The target was pheromone-binding protein 1 from Ditrysia.

Target sequence: MANARWRFVSVVYALYLTSAVLGSQDLMAKMTKGFTRVVDDCKTELNVGDHIMQDMYNYWREDYQLINRDMGCMLLCMAKKLDLMDDQTMHHGKTEDFAKSHGADDDVAKKLVSVIHECEQQHTGIADDCMRVLEVAKCFRTKIHELKWAPSMEVIMEEVMTAV

Starting minibinder sequence: SKAARIAANLKKIFQVIKGSDITTADKNEAYQLRYLLYLASKKWIANPTDATRAEVIEKAQELFDGFAGLSDDKDDIRQVEEAADRIAGVV

Structure prediction before any mutation:
């Protein structure tokens, strides 16, 4: 009798957590789409070849090694063009507003900024801006996977790669 | 438009791969081949030359050959082949 009530409570709790996780995966995909709208501008400005599109495509895959400095340069350029940076770091308020404009509530937006800030603090010793941004981005990817908020490649395909 | 026809066939290819009974790792391989065709298609739309056209045709063939090596489902293979051929026929 008690075991059946505990199993019911556990199933309801698991369904609730699953729904919140899937909603955050959709949020991260929408933010990824918003972030990539300046990709072509940054490719042109930095004179970077099409090979970087491979790194952009595979960003959310934990098994994909992000080692190319050009990826760091691209991410930095894109964040600047979206007005998300204050010189060397992500601007707290602008980054919160970006997350909220893509559907984040206050708690999720604050969590995303805290993760970014934590990753930035872990890499302050890297002098090269492009390499520092790359390491921050890798750290961010890992932490978002730990939260189970990282979108699958199928979600990325559905949200990001819809027009030619 | 030509872009709309390409986009529709890329969407069809995605739907077939997603619905296939192959492993997640094999789906990711097929998605990678589709992505290369998507990029080639964008380049051709932006700058239609003999070189960009040839790349679309090459990536369409590589996608079909790759997916045919990953799947045992003849209907899925046929649908990917047909969609890839329609893209190649646009350029």
């Amino acid at each position: 009798m008690a075991n059946a009530r505990w199993r019911f409570v556990s199933v309801v709790y698991a369904l609730y957590l699953t729904s919140a996780v899937l909603g955050s995966q959709d949020l991260m995909a929408k933010m990824t789409k918003g972030f990539t709208r300046v990709v072509d501008d940054c490719k042109t400005e930095l004179n970077v070849g099409d090979h970087i599109m491979q790194d952009m495509y595979n960003y959310w895959r934990e098994d994909y090694q992000l080692i190319n400095r050009d990826m760091g340069c691209m991410l930095l350029c894109m964040a600047k063009k979206l007005d998300l940076m204050d010189d060397q770091t992500m601007h707290h308020g602008k980054t919160e507003d970006f997350a909220k404009s893509h559907g984040a509530d206050d708690d999720v937006a604050k969590k995303l900024v805290s993760v970014i800030h934590e990753c930035e603090q872990q890499h302050t010793g890297i002098a090269d801006d492009c390499m520092r941004v790359l390491e921050v981005a890798k750290c961010f990817r890992t932490k978002i996977h730990e939260l189970k908020w990282a979108p699958s490649m199928e979600v990325i395909m559905e949200e990001v790669m819809t027009a030619v | 438009s030509k872009a709309a026809r390409i986009a529709a066939n890329l969407k069809k290819i995605f739907q077939v791969i997603k619905g296939s009974d192959i492993t997640t790792a094999d789906k990711n391989e097929a998605y990678q081949l589709r992505y290369l065709l998507y990029l080639a298609s964008k380049k051709w739309i932006a700058n239609p030359t003999d070189a960009t056209r040839a790349e679309v045709i090459e990536k369409a063939q590589e996608l079909f050959d790759g997916f045919a090596g990953l799947s045992d489902d003849k209907d899925d293979i046929r649908q990917v082949e047909e969609a890839a051929d329609r893209i190649a026929g646009v350029v």

Every structure and every effect on binding reported here was computed, not measured.

## Mutant 1

Changing binder leucine 10 to valine, serine 41 to tyrosine and isoleucine 45 to leucine was predicted to impair binding severely. All three original residues lay at the fringe of target Val164, and the mutant could not be placed reliably on the target. The bulky tyrosine may have crowded this edge, although no change was tested alone. The starting design remained the template, meaning the best design so far and the parent of the next mutant.

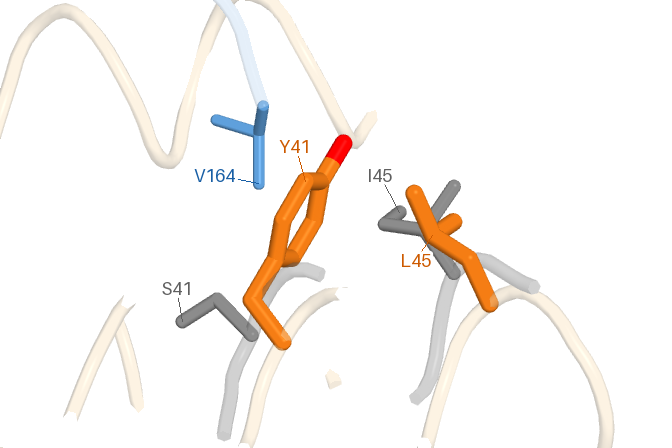
Serine 41 to tyrosine and isoleucine 45 to leucine near target Val164, laid onto the template's pose, with old side chains gray, new ones orange and target residues blue. Here and below, any dashes link polar atoms that lie close in one sampled model; the description keeps to bonds found in a majority of the models.

## Mutant 2

When phenylalanine 14 to tyrosine, tyrosine 35 to glutamine and tyrosine 38 to lysine were applied, predicted binding weakened greatly. In the template, binder Phe14 lay against target Glu154, Met157 and Glu158, binder Tyr35 against target Met53, Tyr57 and Met161, and binder Tyr38 against target Met161. No dependable complex emerged, possibly because two rings on a methionine-rich surface had given way to polar side chains.

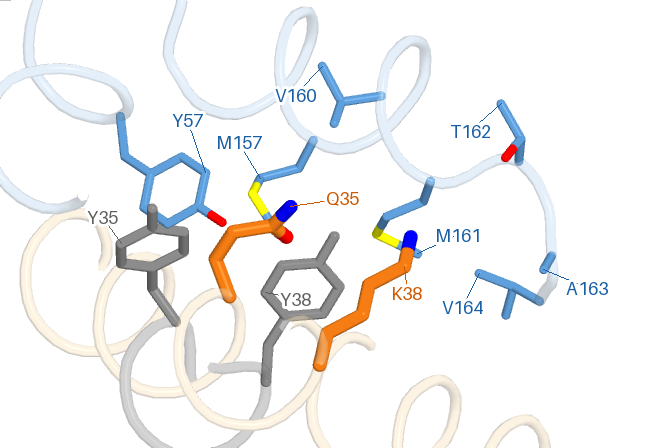
Tyrosine 35 to glutamine and tyrosine 38 to lysine, with target Tyr57, Met157, Met161 and Ala163.

## Mutant 3

For tyrosine 35 to phenylalanine, the computed effect was an increase in binding. Binder Tyr35 had hydrogen-bonded to the backbone of target Met53. Phenylalanine gave up that bond, kept the packing against target Met53, Tyr57 and Met161, and added Gln54. This suggested that the hydroxyl did not repay the cost of burying a polar group. The mutant became the template.

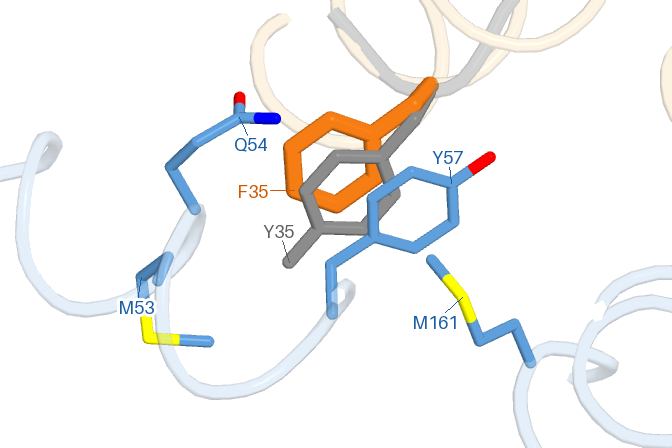
Tyrosine 35 to phenylalanine among target Met53, Gln54, Tyr57 and Met161.

## Mutant 4

Relative to the template, lysine 18 to tyrosine, lysine 27 to glutamate and serine 41 to aspartate made a far poorer predicted binder. Binder Lys18 had formed a salt bridge with target Glu158 and rested on target Glu154, which binder Lys27 grazed. The mutant's position on the target was uncertain. Each change made the binder more negative, which plausibly suited this acidic patch poorly.

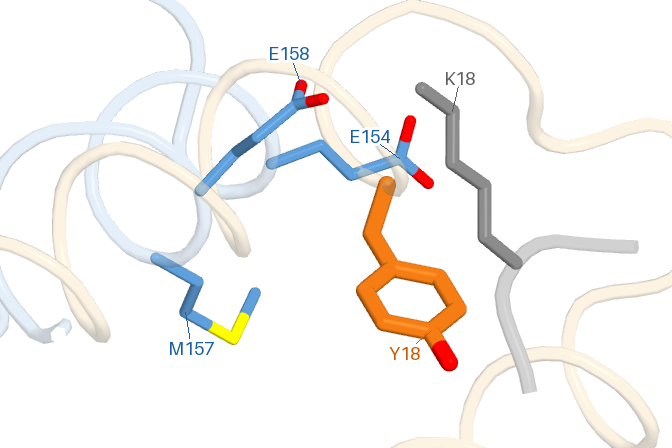
Lysine 18 to tyrosine, laid onto the template's pose, with target Glu154, Met157 and Glu158.

## Mutant 5

In the presence of alanine 7 to serine, tyrosine 31 to phenylalanine and tyrosine 38 to lysine, modelled binding appeared greatly diminished. Binder Tyr31 had hydrogen-bonded to target Glu154, while binder Tyr38 had covered target Met161 and bonded to the backbone of Ala163. Binder Ala7 had made only glancing contact. Losing the hydroxyl at 31 or the ring at 38 could have mattered, but there was no reliable complex to inspect.

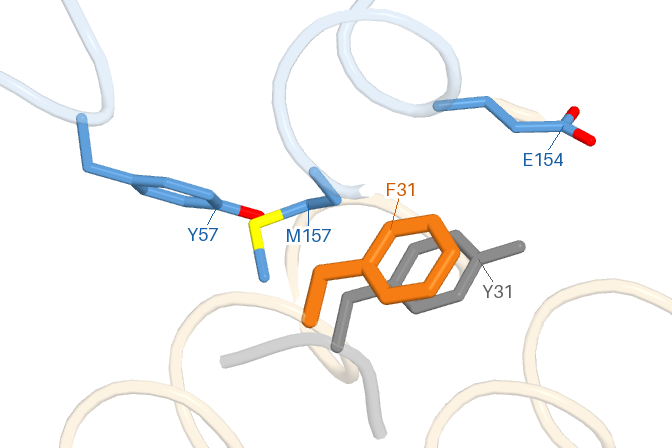
Tyrosine 31 to phenylalanine, with target Tyr57, Glu154 and Met157.

## Mutant 6

Tyrosine 31 to phenylalanine alone was predicted to be strongly affinity-reducing. The ring still lay against target Glu154 and Met157, but its hydrogen bond to Glu154 was gone. New contacts elsewhere, including binder Asn28 with target Arg61 and binder Gln32 with target Asn58, did not compensate. Unlike the hydroxyl at position 35, this one seemed valuable, perhaps because a charged carboxylate is a strong acceptor.

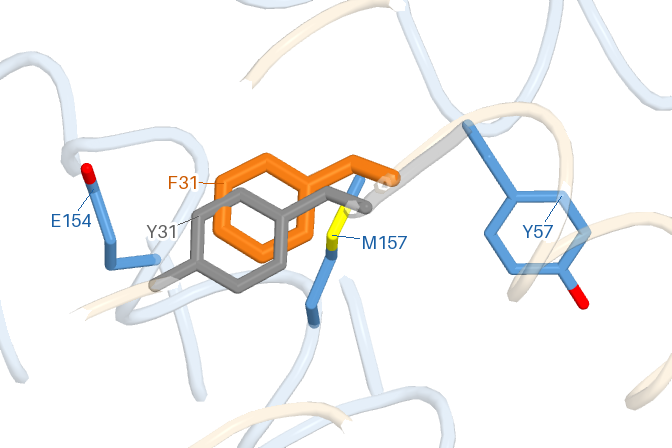
Tyrosine 31 to phenylalanine beside target Tyr57, Glu154 and Met157.

## Mutant 7

Lysine 27 to phenylalanine was expected to impair binding severely. Binder Lys27 had only brushed target Glu154, yet the mutant had no well-defined bound position. Direct contacts did not explain so large an effect. The lysine may have offered longer-range attraction to the target's glutamates, which would also fit mutant 4.

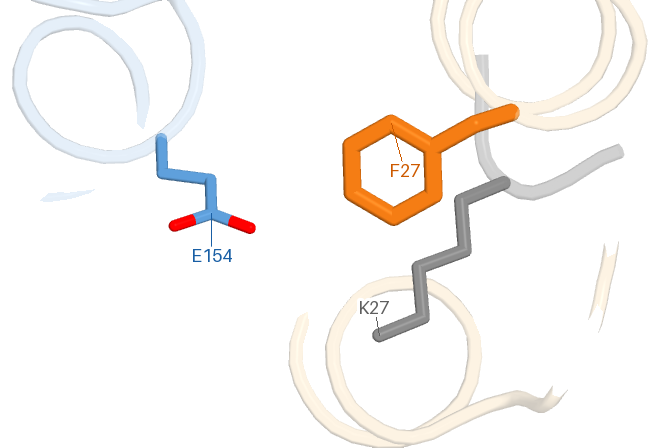
Lysine 27 to phenylalanine near target Glu154.

## Mutant 8

When alanine 7 to glycine, leucine 10 to aspartate and leucine 36 to arginine were introduced, computed binding weakened sharply. Binder Asp10 lost the leucine's marginal contact with target Val164, while positions 7 and 36 stayed peripheral. The hydrogen bond from binder Tyr38 moved from the backbone of target Ala163 to that of Thr162. These small shifts explained little, although glycine and aspartate both favor helices less than the residues they replaced.

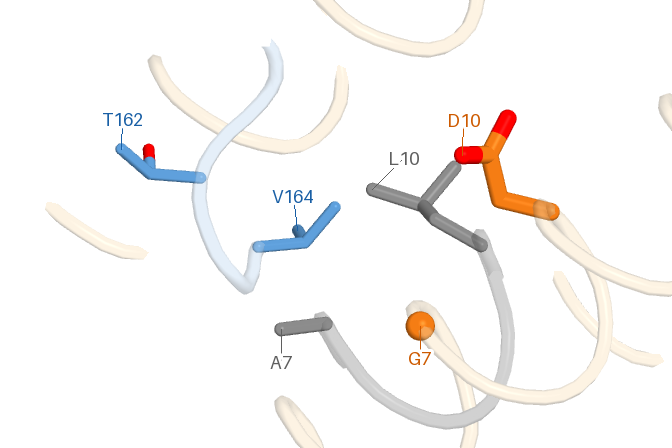
Alanine 7 to glycine and leucine 10 to aspartate, with target Thr162 and Val164.

## Mutant 9

For alanine 7 to glycine, phenylalanine 35 to methionine and leucine 36 to arginine, the prediction was a gain in binding. Binder Met35 kept target Gln54, Tyr57 and Met161 but no longer reached Met53, and binder Gly7 and Arg36 hardly met the target. Binder Arg34 now lay against target Met157 and hydrogen-bonded to the backbone of Met161, while binder Gln32 switched its hydrogen bond from target Gln54 to Asn58. The flexible methionine may have let its neighbors settle differently. All three changes were carried forward in the new template.

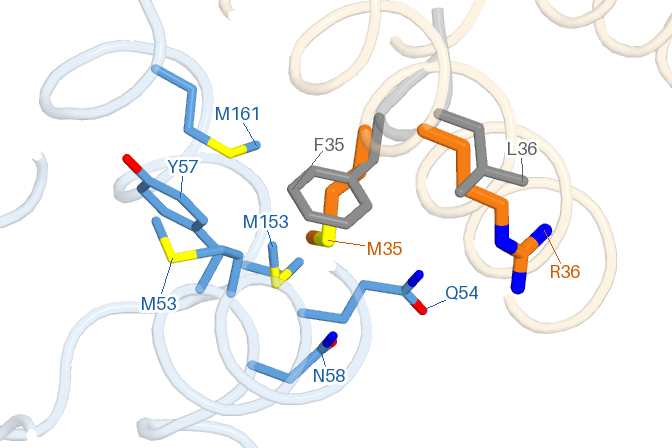
Phenylalanine 35 to methionine and leucine 36 to arginine, with target Met53, Gln54, Tyr57 and Met161.

## Mutant 10

Compared with the new template, glutamine 32 to aspartate gave a poorer predicted binder. A hydrogen bond to target Asn58 was exchanged for a salt bridge with target Arg61. A charged group pays heavily for shedding water, and the new ion pair may not have covered that cost.

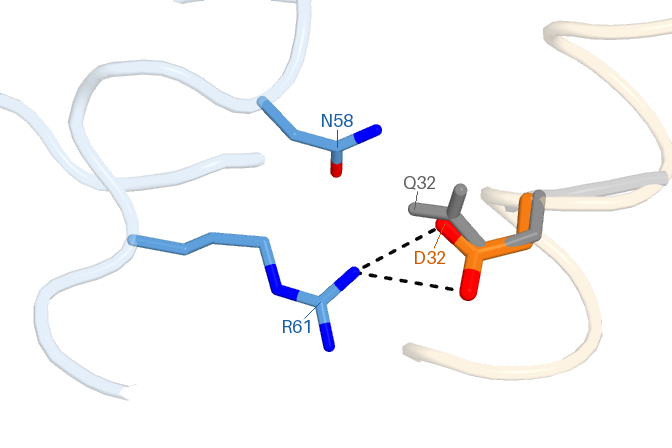
Glutamine 32 to aspartate, with target Asn58 and Arg61.

## Mutant 11

With methionine 35 to glutamate, arginine 36 to alanine and serine 41 to tyrosine, modelled binding appeared much reduced. Binder Met35 had sat against target Gln54, Tyr57 and Met161, whereas the other two residues were at the margins. No trustworthy bound structure resulted. A carboxylate in this largely nonpolar site was a plausible cause, though binder Tyr41, also present in mutant 1, could have contributed.

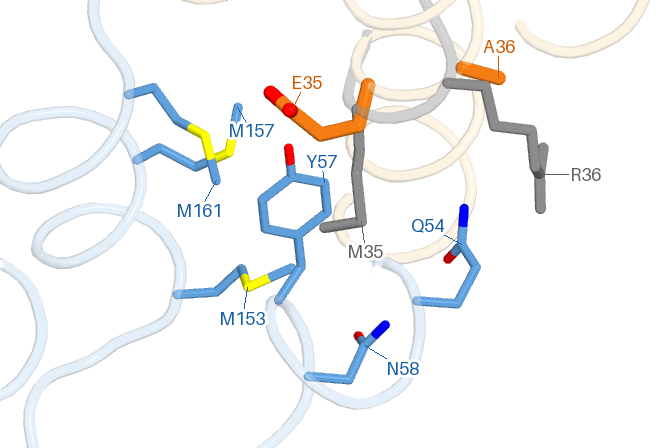
Methionine 35 to glutamate and arginine 36 to alanine, with target Gln54, Tyr57, Met157 and Met161.

## Mutant 12

Methionine 35 to phenylalanine was computed to be strongly affinity-reducing. The ring regained target Met53, and binder Gln32 gained contacts with target Gln54 and Tyr57, but binder Tyr38 and Leu39 both came away from target Tyr57. The rigid ring may have disturbed the packing of its neighbors. This reversal isolated position 35 and showed that methionine was favored in this template, with Gly7 and Arg36 present.

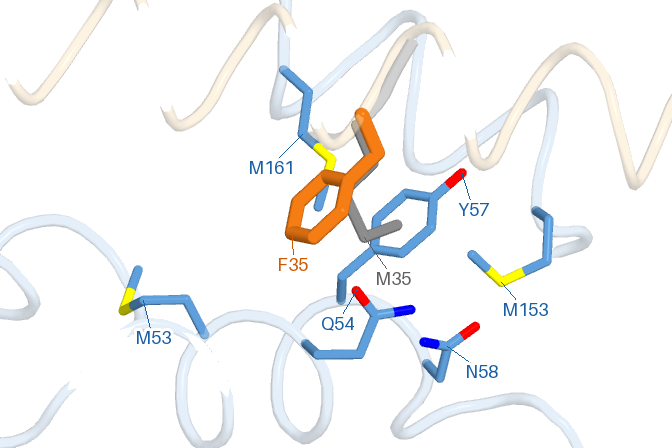
Methionine 35 to phenylalanine among target Met53, Gln54, Tyr57 and Met161.

## Mutant 13

Tyrosine 31 to leucine was predicted to impair binding greatly. Leucine still touched target Met157 but lost both the hydrogen bond and the packing with target Glu154. Binder Arg34 also parted from target Met157, and binder Met35 from target Tyr57. A shorter, nonpolar side chain apparently could not do both of the tyrosine's jobs.

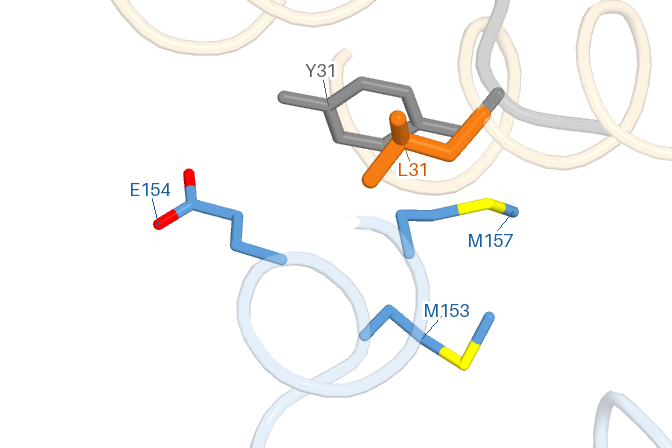
Tyrosine 31 to leucine, with target Met153, Glu154 and Met157.

## Mutant 14

When tyrosine 31 to phenylalanine, glutamine 32 to aspartate and glutamate 62 to asparagine were combined, predicted binding weakened. Binder Phe31 added packing against target Met153 but could not hydrogen-bond to Glu154, and binder Arg34 lost target Met157 and Met161. Binder Asp32 kept the bond to target Asn58, and position 62 made no lasting contact. New interactions, including a salt bridge from binder Lys18 to target Glu154, may explain why the loss was milder than in mutant 6.

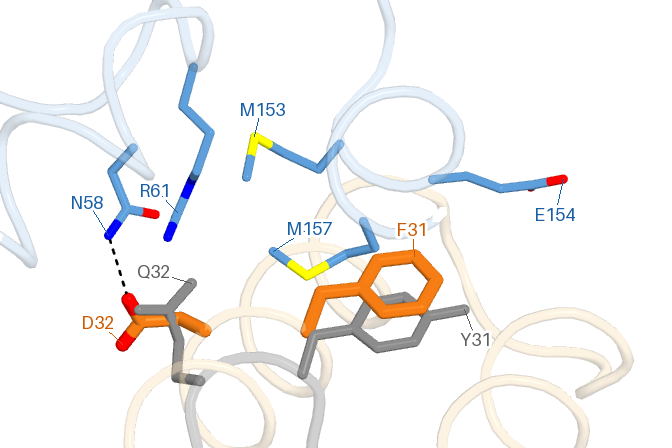
Tyrosine 31 to phenylalanine and glutamine 32 to aspartate, with target Asn58, Arg61, Met153, Glu154 and Met157.

## Mutant 15

For tyrosine 31 to methionine, arginine 36 to serine and isoleucine 45 to glycine, the computed effect was a large decrease in binding. Like leucine before it, binder Met31 held target Met157 but lost Glu154. Binder Gly45 gave up the isoleucine's packing against target Val164, and a new hydrogen bond from binder Ser36 to target Gln54 did not make up the difference. The result was consistent with a need for the Tyr31 hydroxyl, without isolating it.

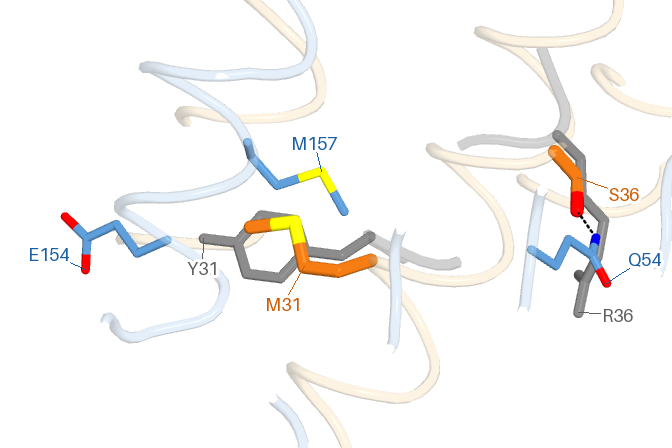
Tyrosine 31 to methionine and arginine 36 to serine, with target Gln54, Glu154 and Met157.

## Mutant 16

Relative to the template, alanine 3 to serine made a roughly equivalent predicted binder. Serine rested against target Val164, which alanine had only skimmed, but a small polar group probably gained little from meeting a valine. The change was not retained.

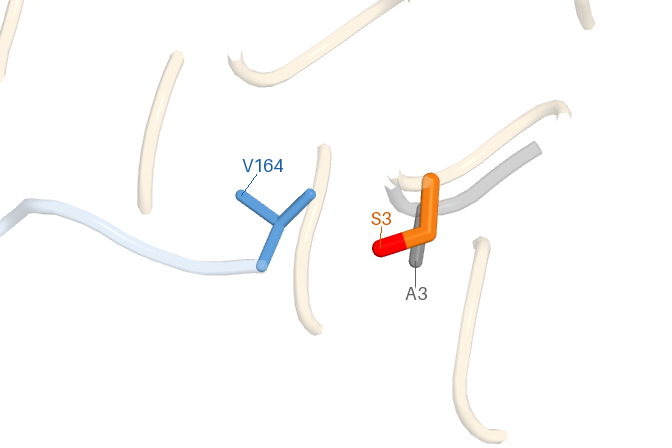
Alanine 3 to serine near target Val164.

## Mutant 17

In the presence of arginine 5 to glutamate, arginine 34 to leucine and methionine 35 to phenylalanine, modelled binding appeared greatly enhanced. Binder Leu34 stayed against target Met157 without the arginine's bond to the backbone of Met161. Binder Phe35 covered target Met53, Gln54, Tyr57 and Met157, while position 5 remained out of steady contact.

Target Met161 left binder positions 35 and 38 and instead met binder Leu10 and Lys11. Target Val164 lost binder Ile6 but gained a backbone hydrogen bond with binder Lys11. Because phenylalanine alone had been unfavorable in mutant 12, the gain depended on at least one accompanying change. The neighboring Leu34 was the likelier partner, perhaps forming a continuous nonpolar surface with the ring. All three changes entered the template.

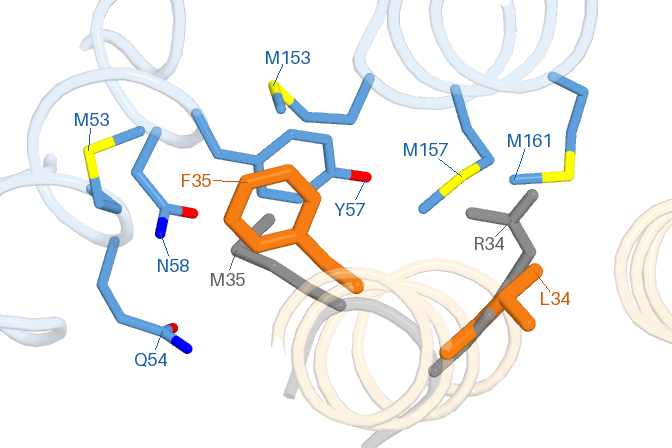
Methionine 35 to phenylalanine and arginine 34 to leucine, with target Met53, Gln54, Tyr57, Met157 and Met161.

## Mutant 18

Together, tyrosine 31 to glutamine, glutamine 32 to valine and phenylalanine 35 to leucine were predicted to be strongly affinity-reducing. Binder Gln31 bonded to the backbone of target Glu154 instead of its side chain. Binder Val32 touched target Tyr57 and Met153 but could not bond to Asn58, and binder Leu35 fell short of target Met53 and Gln54. The salt bridge between binder Lys42 and target Asp40 also disappeared. Any of these losses could have contributed.

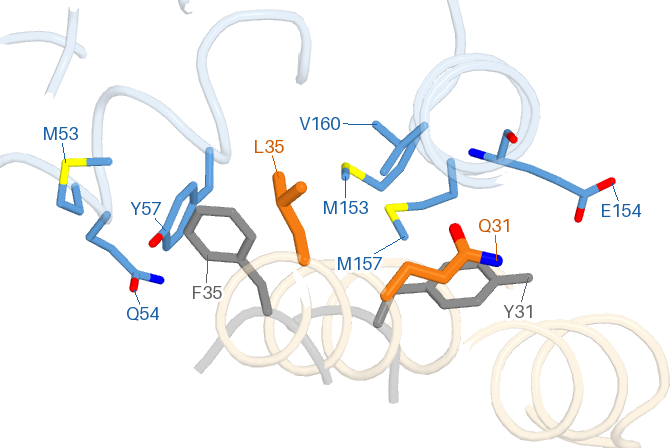
Phenylalanine 35 to leucine and tyrosine 31 to glutamine, with target Met53, Gln54, Tyr57, Glu154 and Met157.

## Overall result

Mutant 17 was the best design, with predicted binding far better than at the start. It carried arginine 5 to glutamate, alanine 7 to glycine, arginine 34 to leucine, tyrosine 35 to phenylalanine and leucine 36 to arginine, and its interface was modelled with confidence.

Final sequence: SKAAEIGANLKKIFQVIKGSDITTADKNEAYQLLFRLYLASKKWIANPTDATRAEVIEKAQELFDGFAGLSDDKDDIRQVEEAADRIAGVV

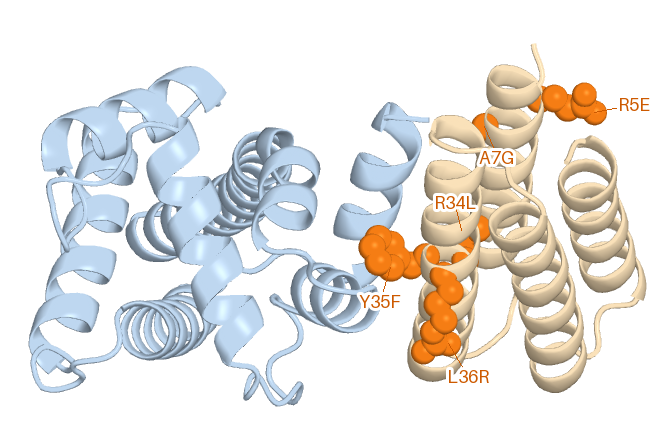
The final complex, with the target pale blue, the binder pale orange and side chains that differ from the start as orange spheres.

The predictions favored a nonpolar binder face over target Met53, Tyr57, Met157, Val160, Met161 and Val164. Binder Leu10 and Phe14 supplied it from the first helix, and Leu34, Phe35, Tyr38 and Leu39 from the second. Position 35 suited a large hydrophobic side chain, but the choice between methionine and phenylalanine depended on the surrounding sequence.

Around this face, the clearest predicted preference was for tyrosine at binder position 31, hydrogen-bonded to target Glu154: every mutant that replaced it fared worse. Glutamine was preferred to aspartate at position 32, facing target Asn58, and lysine to phenylalanine at 27. Binder Lys18, Lys42 and Lys43 paired with target Glu158, Asp40 and Asp50, respectively, and binder Lys11 bonded to the backbone of target Val164, although none of these was tested alone. Binder Glu55 remained close to target Asp50, a possible repulsion that went untested.

The predictions argued against removing the Tyr31 hydroxyl or the positive charge near target Glu154 and Glu158. On the weaker evidence of combined changes, they also disfavored glutamine or glutamate at binder position 35, lysine at 38, valine or aspartate at 10, and tyrosine or aspartate at 41.